# Side-chain edits in a minibinder against Dictyobacter ferrochelatase

An exposed β-strand offers backbone groups that need hydrogen-bond partners, while the nonpolar side chains around it need cover from water. This site on ferrochelatase from Dictyobacter posed both problems at once. All structures described here were modeled, and every effect on binding is a prediction rather than a measurement.

Target sequence, possibly one domain of the protein: MANKHVGVMLMTYGSPATQEDIPAYIKNVYGGREPSEEVLTEFRRRYALIGGSPLIRITREQAQALEEELNTSSADGTTYHVTAGMRFSPPFVADMVPETASGAQSLVGIIMSPQYSRLL

Starting 69-residue minibinder: NPYAYSDEEIEEAAEYLKKLAPDEEVKIVPADSADKKVDKKKDKKNLYLIYSKGGKLTLKIIVKAIKSL

The binder's second strand paired with target Q105 to I111. Its first helix lay against target M11, V93, A94 and V97, and its second covered target V8, L66, L70 and I110. Residues not marked as the target's belong to the binder.

## 1. Y48->F

Y48, on the pairing strand, made backbone hydrogen bonds with target L107 and G109 and rested against target V108. The Y48->F variant was predicted to bind better than the starting design and became the current lead. F48 kept the same contacts, so the gain may reflect removal of a hydroxyl that was costly to desolvate.

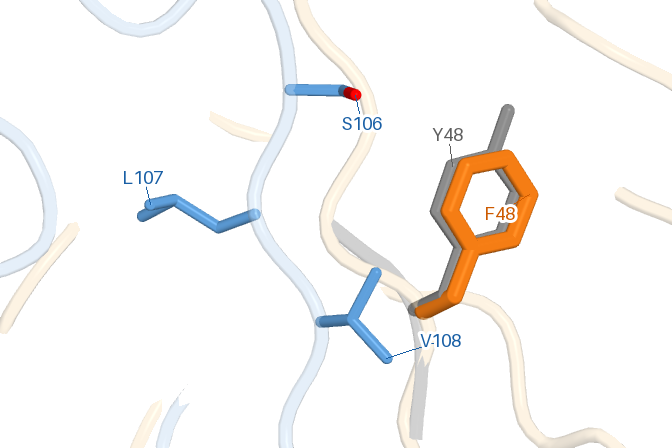
Y48->F, with the old side chain in gray, the new one in orange and target S106, L107 and V108 in blue. Throughout, dashed lines are the polar contacts of just the one model drawn; the discussion ignores those that don't recur across predictions.

## 2. Y3->L, Y5->P, L47->M and L49->F

Y3 grazed target S113, while Y5 lay against target I111, S113 and P114 and hydrogen-bonded to the nearby backbone. L47 touched target L107, and L49 touched target G109 and I111. The computed effect of the four edits, judged against the current lead, was a large reduction in binding. No reliable pose emerged. Proline cannot reproduce tyrosine's side-chain hydrogen bonding, but no single edit could be blamed.

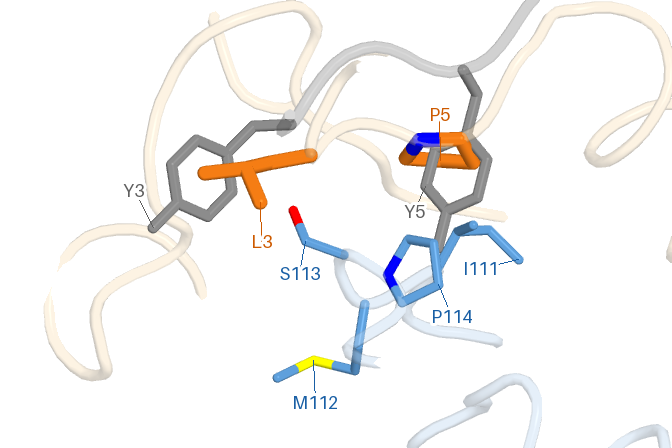
Y5->P and Y3->L beside target I111, M112, S113 and P114.

## 3. F48->M and I62->L

F48 rested on target V108, and I62 in the second helix met target L66, I110 and M112. Together the edits were predicted to render the binder far less potent than the current lead. The variant could not be placed with confidence. Both replacements were nonpolar, suggesting that shape mattered at one or both positions.

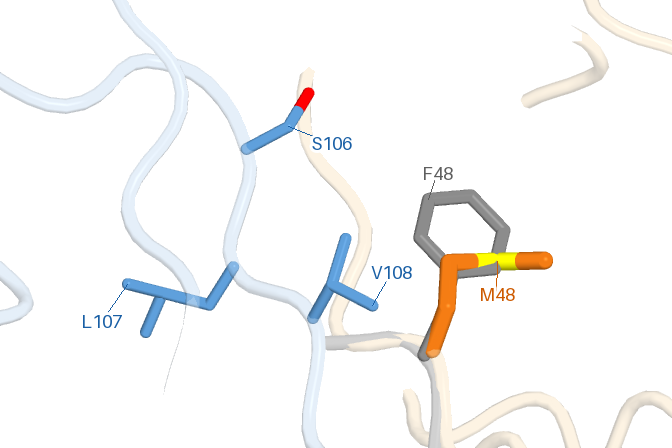
F48->M beside target S106, L107 and V108.

## 4. Y3->I, I10->V, E12->K and L49->F

Y3 and I10 lightly touched target S113 and I111, respectively. E12 formed a salt bridge with target R87, and L49 covered target G109 and I111. This variant was predicted to bind far worse than the current lead. Its pose was uncertain. Lysine may have repelled the arginine, or phenylalanine crowded the strand, but neither edit was isolated.

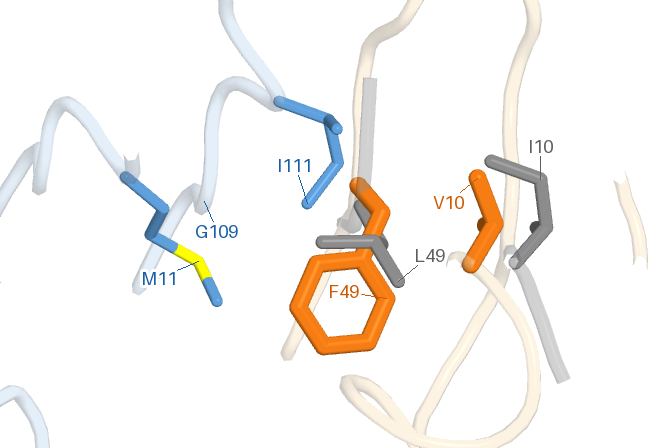
L49->F and I10->V beside target M11, G109 and I111.

## 5. N1->G

The terminal N1 had no lasting contact with the target. The modeled effect of N1->G was a reduction in binding relative to the current lead. Glycine found no steady partner either, and K45 lost its packing against target Q105. The contacts offered no clear explanation.

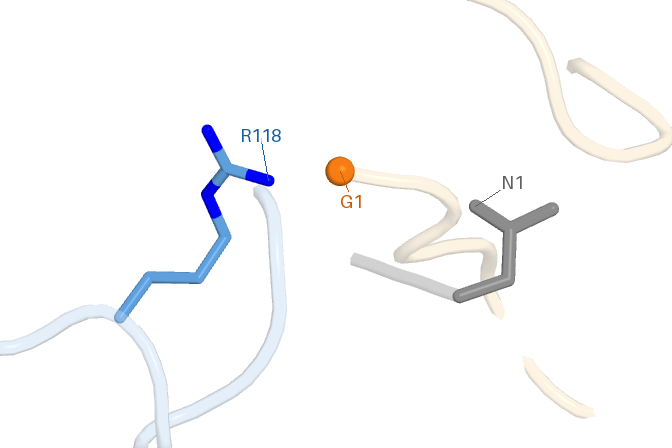
N1->G near target R118, with the old binder laid onto the new pose.

## 6. P2->G

The backbone of P2 hydrogen-bonded to target S113. P2->G was predicted to leave the binder less potent than the current lead. That bond disappeared, although K45 gained one to the backbone of target A101. Exchanging rigid proline for flexible glycine probably loosened the terminal loop.

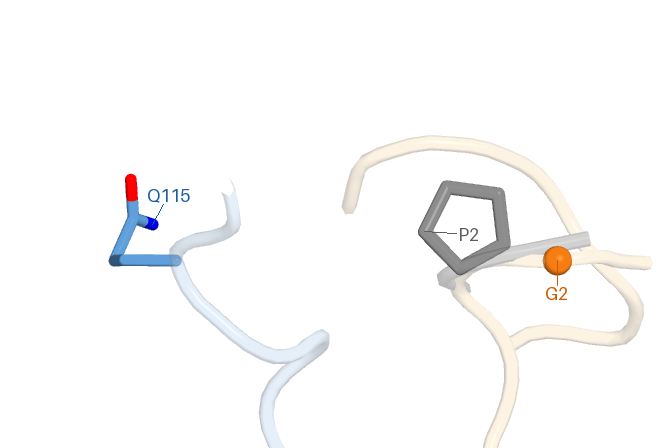
P2->G near target Q115.

## 7. L47->D

L47, on the pairing strand, leaned against target L107. The L47->D variant bound worse than the current lead in the prediction. Aspartate still touched target L107 and hydrogen-bonded to its backbone. N46 traded its backbone pairing with target L107 for a bond to target S106, and L17 lost target M11. In this background, the new polar bonds apparently did not repay the losses.

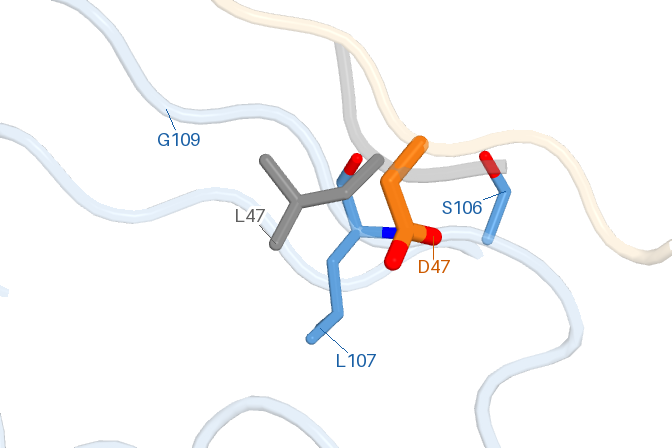
L47->D beside target S106, L107 and G109.

## 8. I10->H, Y16->V, I50->W and I66->F

I10 grazed target I111, and Y16 covered target V93. I50 paired with the target strand and touched target V108 and I110, while I66 met target V8, L70 and I110. The predicted effect against the current lead was a large loss of binding. No dependable pose was found. Larger rings at positions 50 and 66 may have overfilled the interface, though the four effects could not be separated.

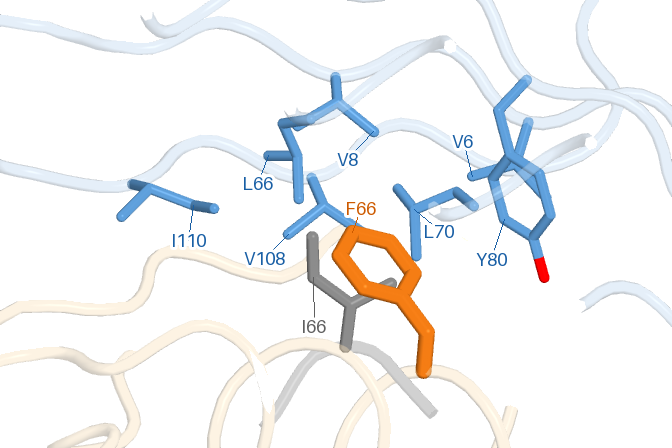
I66->F among target V6, V8, L66, L70, Y80, V108 and I110.

## 9. N1->G, A21->L, D32->E and I62->M

N1, A21 and D32 had no steady target partners, whereas I62 touched target L66, I110 and M112. The combination was predicted to make the binder more potent, and all four edits passed into the current lead.

L21 reached target V97, M62 kept the isoleucine's partners, G1 grazed target Q115, and E32 remained free. Elsewhere, A13 met target I111, I66 met target L66 and N46 paired with target Q105, while K45 lost a bond to target A104. Added nonpolar packing plausibly helped, but no edit could be credited individually, and N1->G alone had been unfavorable.

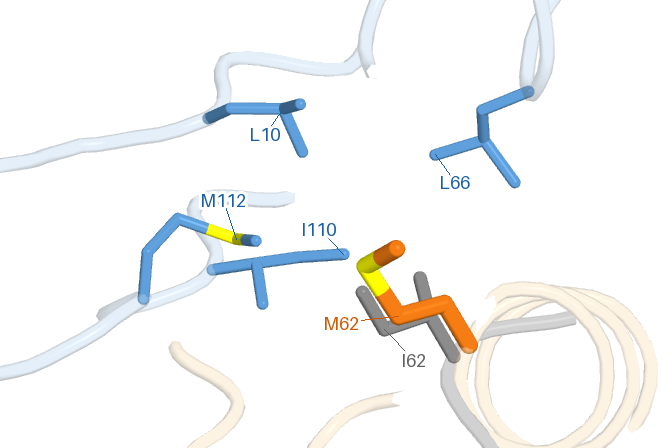
I62->M beside target L10, L66, I110 and M112.

## 10. L47->Q

L47 still lay against target L107. The L47->Q variant was expected to bind worse than the current lead. Glutamine only brushed that leucine. L17 lost target M11 and I50 lost target I110, although L20 gained target V97. Looser packing around the strand was a likely cause.

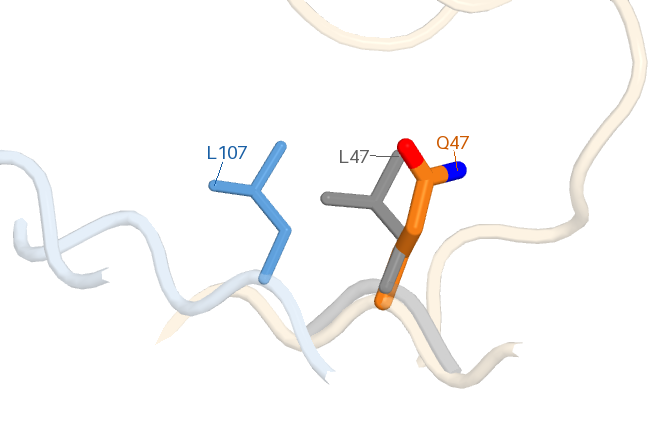
L47->Q beside target L107.

## 11. I66->D

I66 sat among target V8, L66, L70, Y80 and I110. The computed effect of I66->D, judged against the current lead, was a severe reduction in binding. The complex could no longer be modeled confidently, probably because burying a carboxylate in this nonpolar pocket was too costly.

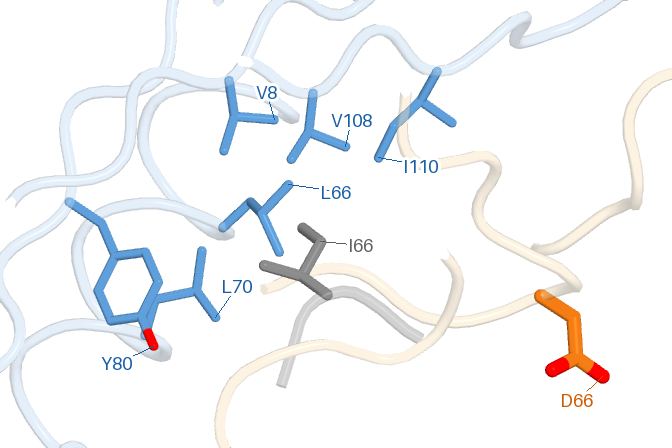
I66->D among target V8, L66, L70, Y80, V108 and I110, with the variant laid onto the earlier design's pose.

## 12. D35->G and L47->D

D35 lay in a loop without steady target contact, and L47 touched target L107. The pair was predicted to render the binder more potent, and this variant became the current lead.

D47 again touched target L107 and bonded to its backbone. N46 exchanged its pairing with target Q105 and L107 for a bond to target S106. K45 gained packing against target S106 and a bond to the backbone of target A104, and K40 no longer sat near the like charge of target K4. Because L47->D alone had been unfavorable, its effect seemed to depend on context, perhaps on D35->G or the edits from variant 9.

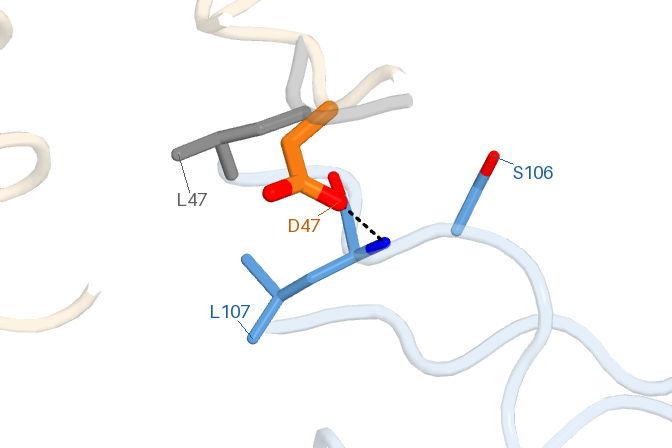
L47->D beside target S106 and L107.

## 13. Y3->R

Y3 now rested against target R118. The Y3->R variant was predicted to bind about as well as the current lead and was not carried forward. Arginine only skimmed target P114, suggesting that the tyrosine's contact had contributed little.

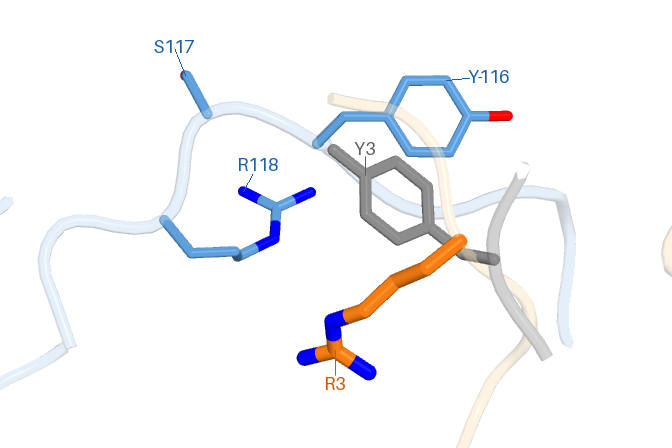
Y3->R near target Y116, S117 and R118.

## 14. D47->N and I66->F

D47 touched and hydrogen-bonded to target L107, and I66 occupied the pocket of target V8, L66, L70, Y80 and I110. The modeled effect of the pair was a large reduction in binding from the current lead. N47 preserved the aspartate's contacts, while F66 exchanged target L66 for V108. V63 and K67 lost their packing against target L70, K45 lost target S106, and K40 again approached target K4. The ring may have wedged the helix outward, consistent with variant 8, but I66->F was never tested alone.

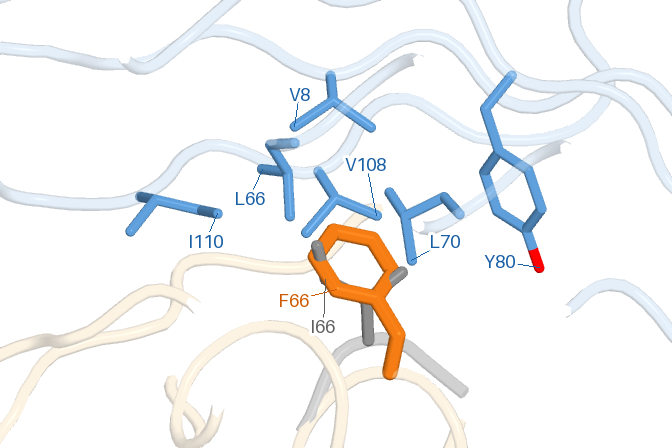
I66->F among target V8, L66, L70, Y80, V108 and I110.

## 15. E9->Q and E12->P

In the first helix, E9 grazed target Y13 and E12 formed the salt bridge with target R87. These edits were predicted to make the binder less potent than the current lead. Q9 reached target P114, but P12 had no steady partner and L49 lost target M11. Loss of the charge pair and distortion of the helix by proline were both plausible causes.

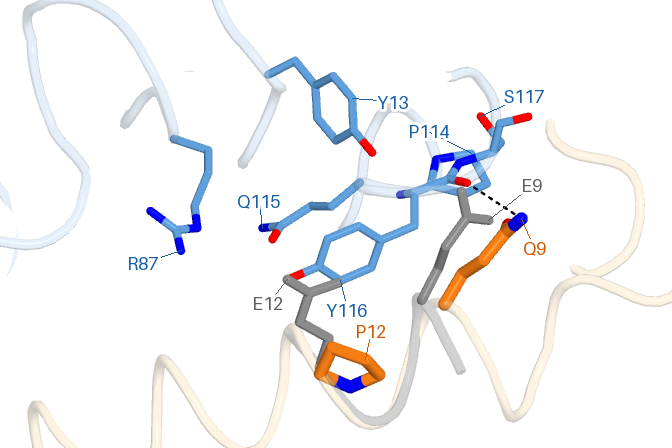
E9->Q and E12->P near target Y13, R87 and P114 to S117.

## 16. L49->R

L49 covered target M11, G109 and I111 from the middle of the pairing strand. The L49->R variant was predicted to bind far worse than the current lead. It gave no trustworthy pose, presumably because a long, charged side chain suited this nonpolar patch poorly.

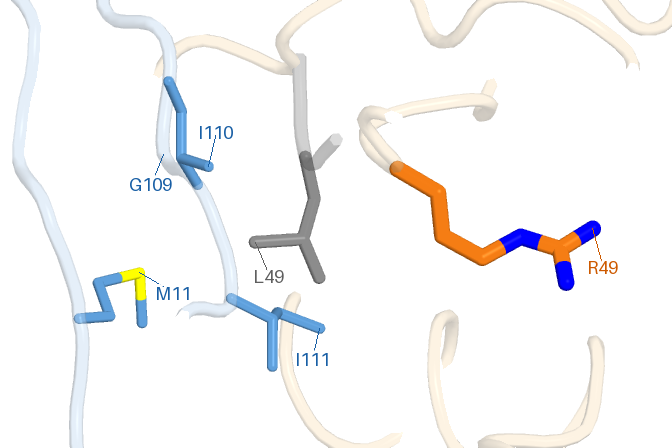
L49->R beside target M11, G109, I110 and I111, with the variant laid onto the earlier design's pose.

## The final design and the target's preferences

Variant 12 was the best overall, carrying N1->G, A21->L, D32->E, D35->G, L47->D, Y48->F and I62->M. It was predicted to bind far better than the starting design, with a confidently modeled interface.

Final sequence: GPYAYSDEEIEEAAEYLKKLLPDEEVKIVPAESAGKKVDKKKDKKNDFLIYSKGGKLTLKIMVKAIKSL

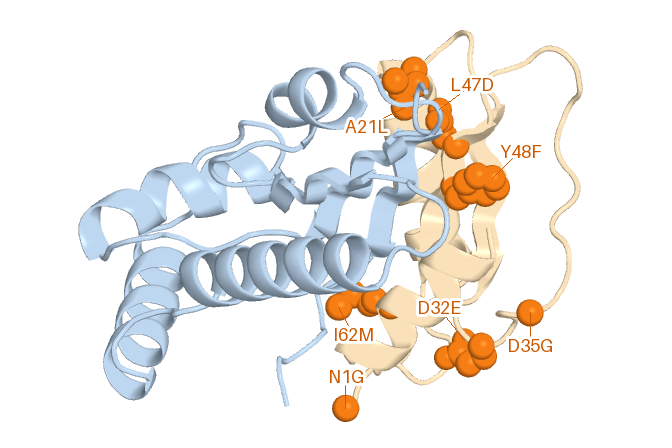
The final complex, with the target in pale blue, the binder in pale orange and side chains that differ from the start as orange spheres.

The predictions favored a binder strand paired with target L107, G109 and I111 through the backbone of positions 48 and 50. Phenylalanine was preferred to tyrosine at 48, with aliphatic L49 and I50 alongside. In the second helix, the best design placed methionine at 62 against target L66, I110 and M112, and isoleucine at 66 in the adjoining pocket. It also kept Y5 against target I111, M112 and P114, and an acid at 12 opposite target R87. Position 3 tolerated arginine, whereas aspartate at 47 was favored only in combination with other edits.

The predictions argued most clearly against charged residues at the nonpolar positions 49 and 66. Glycine as a lone edit at 1 or 2 and glutamine at 47 were also unfavorable. Aromatic rings at 49, 50 or 66 and proline at 5 or 12 appeared only in variants predicted to bind worse, although always alongside other edits.